A nanobody against Pcc1, change by change

The target was the transcription factor Pcc1 from Thalassiosirophycidae: MSTKDDGVDRQYKCTIHLALPSAQCAQHLRDVISVDKEISDKVVKTISVVKSDEVVEGEEPSEARVLRIQFEATDAKMLRVSVSTTYDMMNVALKCFAEFGA

The starting nanobody, numbered sequentially along its chain: QVQLVESGGGLVQAGGSLRLSCAASERLSSFLILGWFRQAPGKEREFVAAISRIDGSIDYADSVKGRFTISRDNNKNTISLQMNSLKPEDTAVYYCAASYFYGEGIPEEFFNHWGQGTQVTVSS

The two are predicted to dock like this:
Amino acid sequence: MSTKDDGVDRQYKCTIHLALPSAQCAQHLRDVISVDKEISDKVVKTISVVKSDEVVEGEEPSEARVLRIQFEATDAKMLRVSVSTTYDMMNVALKCFAEFGA
Amino acid sequence: QVQLVESGGGLVQAGGSLRLSCAASERLSSFLILGWFRQAPGKEREFVAAISRIDGSIDYADSVKGRFTISRDNNKNTISLQMNSLKPEDTAVYYCAASYFYGEGIPEEFFNHWGQGTQVTVSS
Repeated sequence: MSTKDDGVDRQYKCTIHLALPSAQCAQHLRDVISVDKEISDKVVKTISVVKSDEVVEGEEPSEARVLRIQFEATDAKMLRVSVSTTYDMMNVALKCFAEFGA
Repeated sequence: QVQLVESGGGLVQAGGSLRLSCAASERLSSFLILGWFRQAPGKEREFVAAISRIDGSIDYADSVKGRFTISRDNNKNTISLQMNSLKPEDTAVYYCAASYFYGEGIPEEFFNHWGQGTQVTVSS
């Protein structure tokens, strides 16, 4: 829950995805990321947990275990920094989940 | 732990064809992107082809477009690389790779699951 509707034009957009071992892991990571405070009004992140079958033909429905993050930014530099930082955070989380063996 | 195993490499004459397969120790549905890379002697590893499980998009390196085709097999636990019109420059060790990430700007280091490789040698 980090959507901001303040009329600011954030025309640069990007979407990234991460597959997690379970829906519970995906929900936990979403909750952790959602408590991060945004320092800049130039970037808005919208975080949701989705099913992998929403984007894959022919797969059986599965539990929602894909974390989707949609970025909207006022300029390309802020978008790149936000996306890169988020990838780094998600990679750390993946290593933690692998260590615990879920 | 995920293990990826390539097969189908070998020696072939220029103009010939080979089909590589990649099998995983767990379901490939765990990954969002699956692909092939190759490394020729004395060169850096380079991208060959990838398929996304999010939107089904397929991407090829310019050097292989029109000659190579990546696909998922019907059992959905293997991916394949059909290589046609092979050239001596295609000689390399071919690696299967996978990532839990998909999206614009994904860093290469996030392909953190790799096979041991299969040798493809194309003689003139």

All structures and effects on binding were computed, and none was measured.

1. The first candidate changed nanobody isoleucine 54 to valine and phenylalanine 101 to serine, and it ranked worse. In CDR2, Ile54 had rested against target His17, while Phe101 in CDR3 had packed against target Leu18, Tyr87, Met90, Asn91 and Leu94. The candidate could not be placed reliably. Both changes removed hydrophobic surface, a plausible cause, and neither was kept.

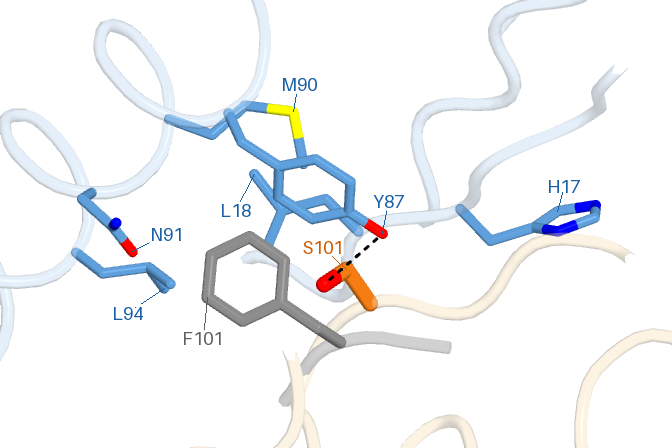
Phenylalanine 101 to serine near target Leu18, Tyr87, Met90 and Leu94, with the old side chain gray, the new one orange and target residues blue. These views use one predicted model apiece and draw its polar contacts as dashes; some don't hold up in repeat predictions, and the text doesn't count them.

2. Leucine 32 to methionine, with glutamate 104 to tyrosine, was predicted to impair binding severely. Leu32 in CDR1 had lain against target His17, Leu18, Ala19 and Val66, and Glu104 in CDR3 against target Cys14. With no dependable model of the complex, the effects of a more flexible chain and a new aromatic ring could not be separated.

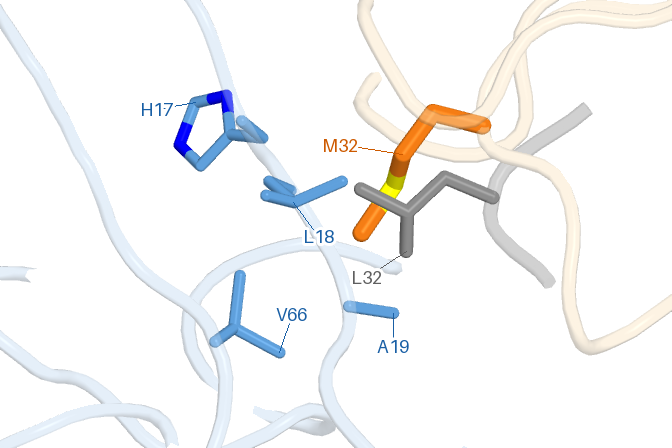
Leucine 32 to methionine, with target His17, Leu18, Ala19 and Val66.

3. Changing phenylalanine 101 and tyrosine 102 both to leucine gave a candidate that ranked worse. Tyr102 had made a backbone-to-backbone hydrogen bond with target His17, which leucine could in principle also make. Leucine at 101 may have filled the hydrophobic patch less well than a ring, but the binding mode was too uncertain to tell.

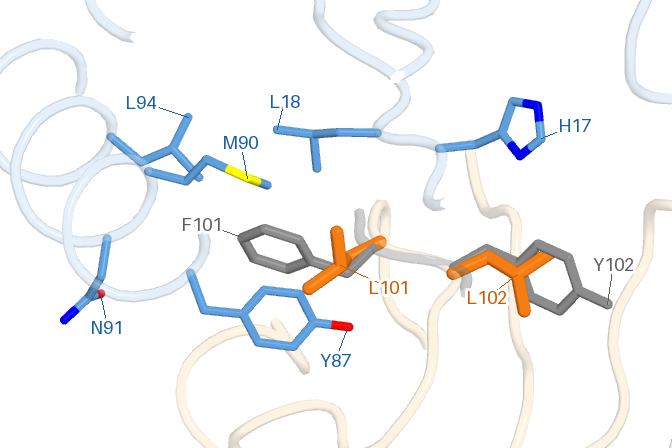
Phenylalanine 101 and tyrosine 102 to leucine, with target His17, Leu18, Tyr87 and Met90.

4. Isoleucine 106 to valine and proline 107 to tyrosine were together predicted to impair binding. Both original CDR3 residues had leaned on target Tyr87, in a helix. No trustworthy placement emerged, perhaps because the changes shortened one side chain and removed the proline's restraint on the loop.

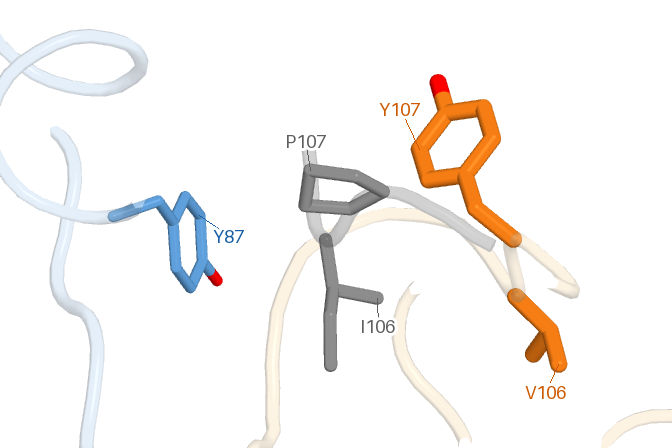
Isoleucine 106 to valine and proline 107 to tyrosine near target Tyr87, laid onto the earlier design's pose.

5. With phenylalanine 101 changed to proline and glycine 103 to arginine, the nanobody ranked far worse. Gly103 in CDR3 had only grazed target Thr15, Ile16 and Tyr87. Proline removed the aromatic ring and constrained the backbone, while arginine brought charge to a largely nonpolar site. Either could have explained the lack of a well-defined complex.

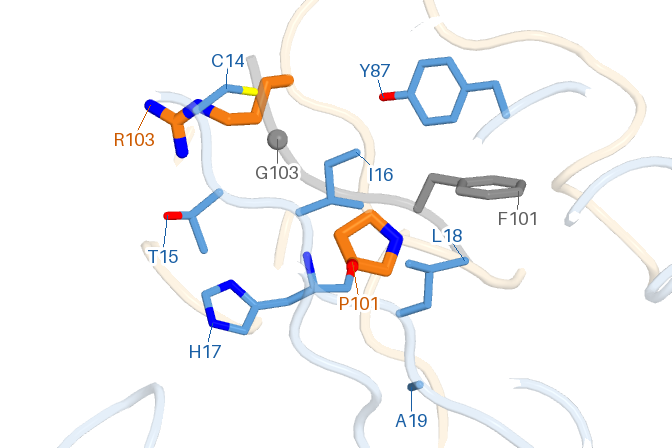
Phenylalanine 101 to proline and glycine 103 to arginine, with target Thr15, Ile16, Leu18 and Tyr87.

6. Glycine 56 to lysine, alongside tyrosine 100 to tryptophan, was predicted to impair binding greatly. Gly56 in CDR2 had made no lasting contact. Tyr100 in CDR3 had packed against target Ala19 and Leu94 and shared a backbone hydrogen bond with Ala19. Replacing it may have disturbed that pairing, although the new arrangement was unresolved.

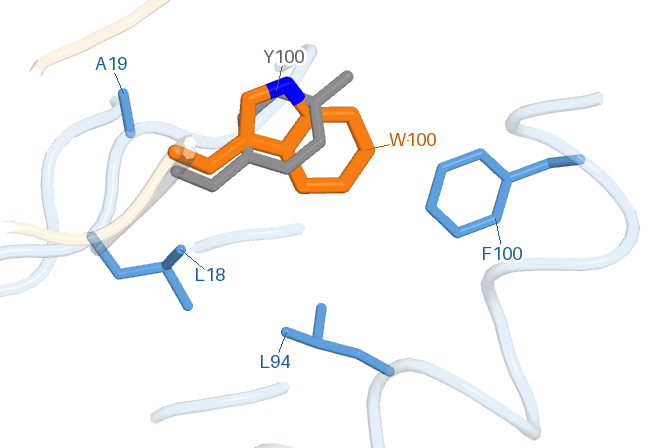
Tyrosine 100 to tryptophan, with target Leu18, Ala19 and Leu94.

7. Leucine 32 to phenylalanine, on its own, ranked far worse. The leucine's contacts with target His17, Leu18, Ala19 and Val66 gave way to an uncertain placement. A ring is chemically reasonable on such a surface, so the contacts did not explain why this parent sequence took it so badly.

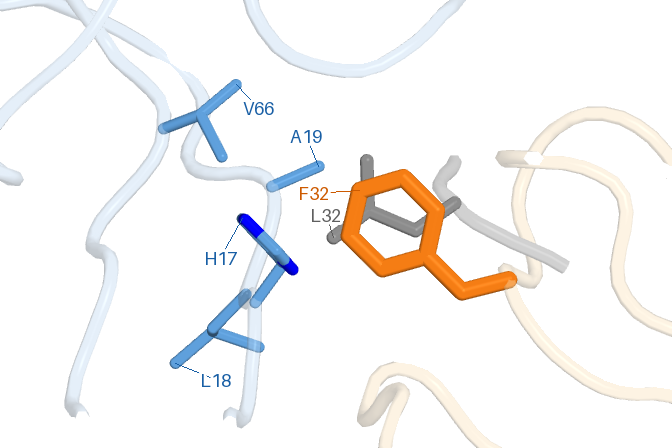
Leucine 32 to phenylalanine, with target His17, Leu18, Ala19 and Val66.

8. Aspartate 55 to isoleucine was predicted to impair binding. This CDR2 residue had no persistent contact with the target, yet the candidate could not be positioned with confidence. An indirect effect on the loop's shape was possible. The starting nanobody remained the parent sequence.

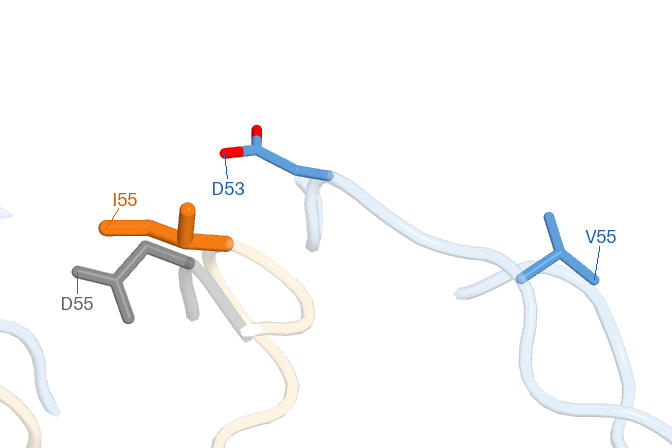
Aspartate 55 to isoleucine, with target Asp53 and Val55.

9. Glycine 103 to isoleucine was predicted to improve binding. Where glycine had merely brushed the surface, isoleucine packed against target Ile16 and Tyr87, apparently filling space between strand and helix. Nanobody Phe101 also reached Ile16, and Ile106 moved from target Tyr87 to Cys14 and Val83. This candidate became the parent sequence.

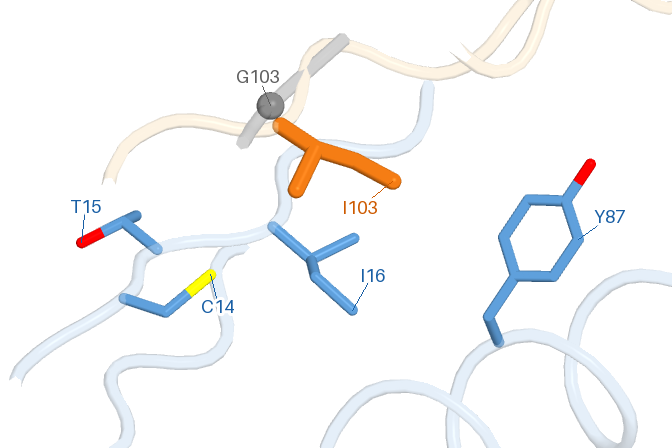
Glycine 103 to isoleucine, with target Cys14, Thr15, Ile16 and Tyr87.

10. The candidate combining arginine 53 to valine with phenylalanine 110 to tryptophan ranked far worse. Arg53 in CDR2 had formed a hydrogen bond to target Ser52 and a salt bridge with target Glu59, and Phe110 in CDR3 had packed against target Tyr87. Valine could supply neither polar interaction, but without a reliable complex this pair alone could not single out a cause.

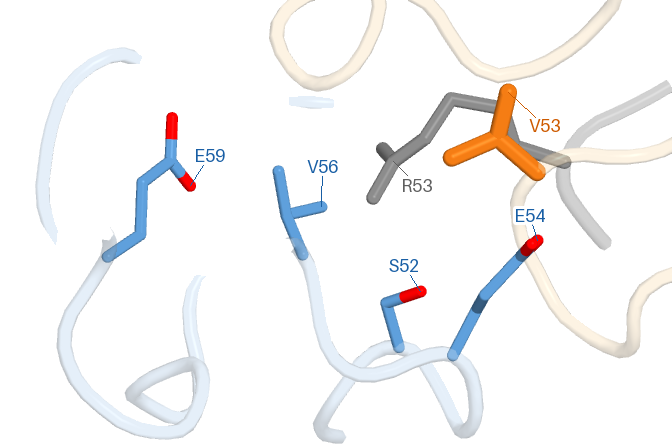
Arginine 53 to valine, with target Ser52, Glu54, Val56 and Glu59.

11. Leucine 32 to methionine, this time with glycine 105 to phenylalanine, was predicted to impair binding sharply. Leu32 still lay on target residues 17 to 19 and Val66, while Gly105 in CDR3 skimmed target Lys13 and Cys14. As with the earlier methionine candidate, no clear binding mode resulted, though in both cases the accompanying change could have been responsible.

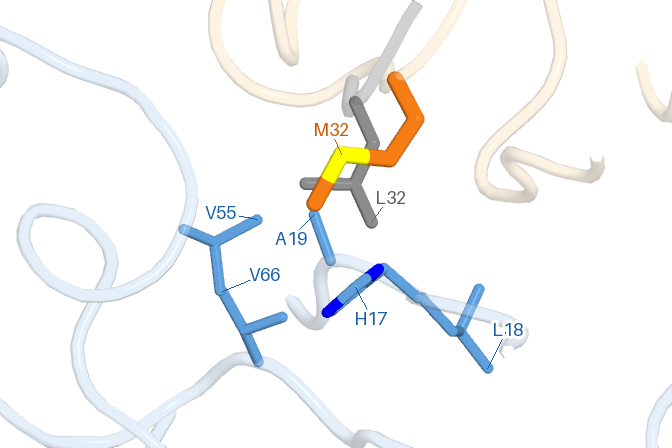
Leucine 32 to methionine, with target His17, Leu18, Ala19 and Val66.

12. Arginine 53 to valine, now alone, ranked far worse and again gave no convincing complex. This change was therefore enough for a large setback without the tryptophan. The likely reason was that a short, nonpolar side chain could not replace arginine's bonds to target Ser52 and Glu59.

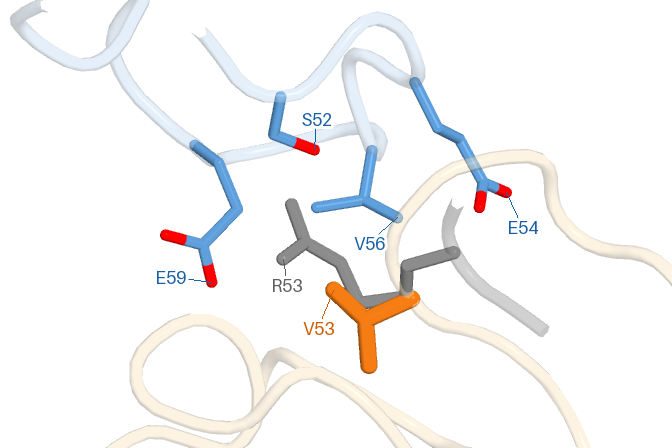
Arginine 53 to valine, with target Ser52 and Glu59.

13. Phenylalanine 110 to tryptophan, paired with phenylalanine 111 to tyrosine, was predicted to improve binding greatly. Trp110 kept the contact with target Tyr87 and extended to Ile16 and Val83, whereas CDR3 position 111 had no stable contact before or after. Nanobody Ile103 traded target Tyr87 for Cys14, Phe101 left target Ile16, and Ser29 lost a backbone hydrogen bond to target Arg65. The broader ring was the likelier source of the gain, though it was not tested alone. Both changes entered the parent sequence.

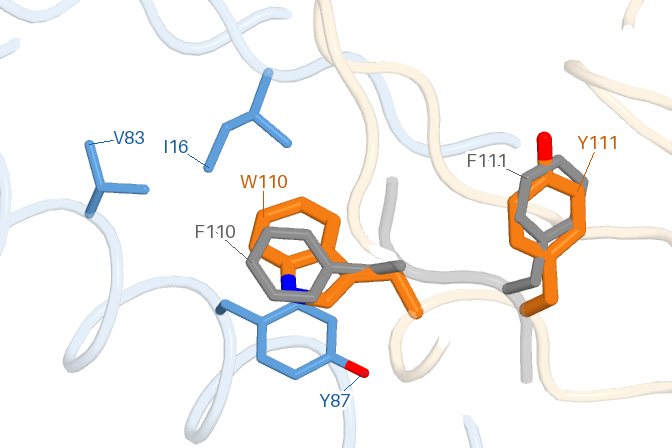
Phenylalanine 110 to tryptophan and phenylalanine 111 to tyrosine, with target Ile16, Val83 and Tyr87.

14. Changing arginine 53 to asparagine left the nanobody ranking far worse. The hydrogen bond to target Ser52 disappeared, and asparagine made only glancing contact with target Asp53 and Glu54. Nanobody Phe101 regained target Ile16, but Trp110 lost it and Ile103 lost target Cys14. Polarity without arginine's length and charge seemed insufficient at this acidic stretch.

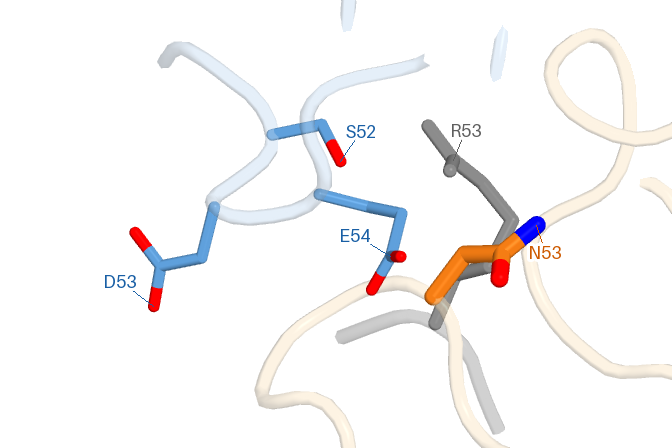
Arginine 53 to asparagine, with target Ser52, Asp53 and Glu54.

15. Isoleucine 54 to asparagine and tyrosine 100 to methionine were jointly predicted to impair binding severely. Ile54 had packed against target His17, and Tyr100 had held the backbone hydrogen bond to target Ala19. The complex became poorly defined. Lost hydrophobic packing or a disturbed backbone pairing could each have contributed, and the parent sequence stood.

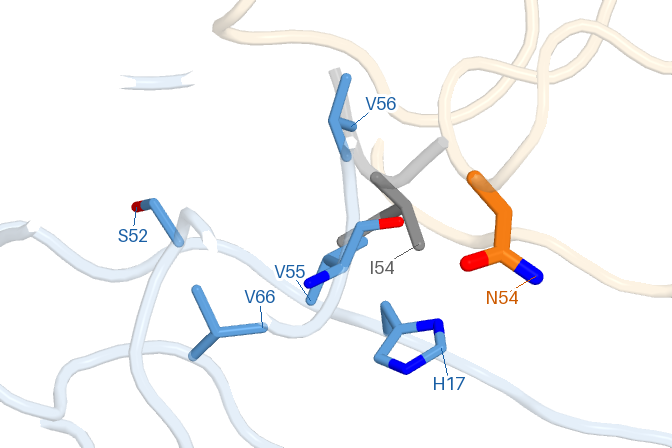
Isoleucine 54 to asparagine, with target His17, Val55 and Val66.

16. Leucine 32 to phenylalanine, together with tyrosine 102 to glutamate, ranked better. Phe32 touched the same target residues as leucine had. Glu102 kept the backbone pairing with target His17 and added a further hydrogen bond to it, as suits a carboxylate beside histidine. Nanobody Arg53 gained packing against target Val56, Ile54 reached target Val55, and Glu109 formed a backbone hydrogen bond to target Tyr87. Since Phe32 alone had fared badly in the starting nanobody, its effect probably depended on Glu102 or the intervening changes. Both changes were carried forward.

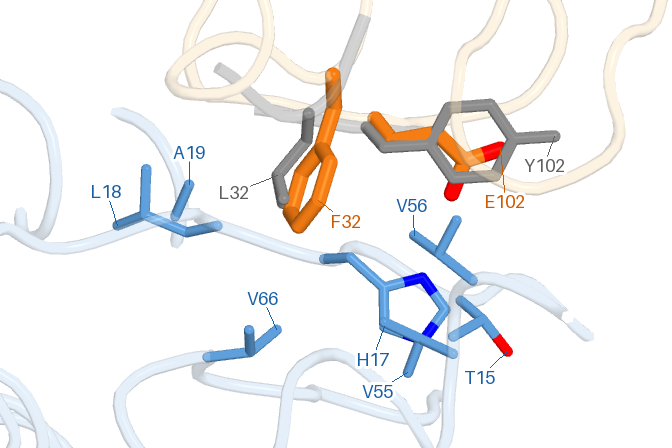
Leucine 32 to phenylalanine and tyrosine 102 to glutamate, with target His17, Leu18, Ala19 and Val66.

17. Arginine 53 to glutamate, with isoleucine 103 to valine, was predicted to impair binding. Arg53 had packed against target Val56 and formed a salt bridge with Glu59, whereas glutamate put a like charge next to Glu59. Val103 kept target Ile16 but no longer reached Cys14. Repulsion and reduced packing were both plausible causes, and neither change was kept.

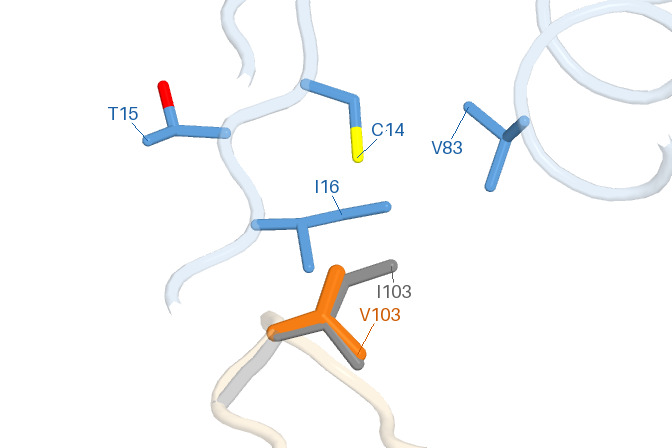
Isoleucine 103 to valine, with target Cys14, Thr15, Ile16 and Val83.

The best design was candidate 16, carrying Phe32, Glu102, Ile103, Trp110 and Tyr111. It ranked far better than the start and had a confidently predicted interface.

Its sequence was: QVQLVESGGGLVQAGGSLRLSCAASERLSSFFILGWFRQAPGKEREFVAAISRIDGSIDYADSVKGRFTISRDNNKNTISLQMNSLKPEDTAVYYCAASYFEIEGIPEEWYNHWGQGTQVTVSS

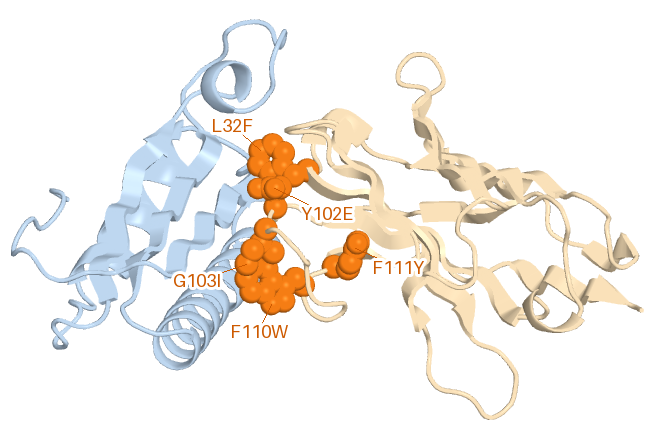
The final complex, with the target pale blue, the nanobody pale orange and the side chains that differ from the start as orange spheres.

The predictions favored a CDR3 that paired with the target's strand, through backbone hydrogen bonds from nanobody Tyr100 to Ala19 and from Glu102 to His17, with glutamate adding another bond to that histidine. They also favored large hydrophobic side chains between strand and helix: Phe101 against target Leu18, Tyr87, Met90 and Leu94, Ile103 against Cys14 and Ile16, and Trp110 against Ile16, Val83 and Tyr87. Nanobody Ile54 and Phe32 covered target His17, although the ring at 32 was favored only in the later sequence context. Position 53 called for the long, positive arginine near target Glu59.

The clearest thing to avoid was a short, neutral replacement for Arg53, and a negative charge there also looked unfavorable. Smaller side chains at 54 and 101, replacements for Tyr100 and methionine at 32 were disfavored too, though only ever in combination with other changes.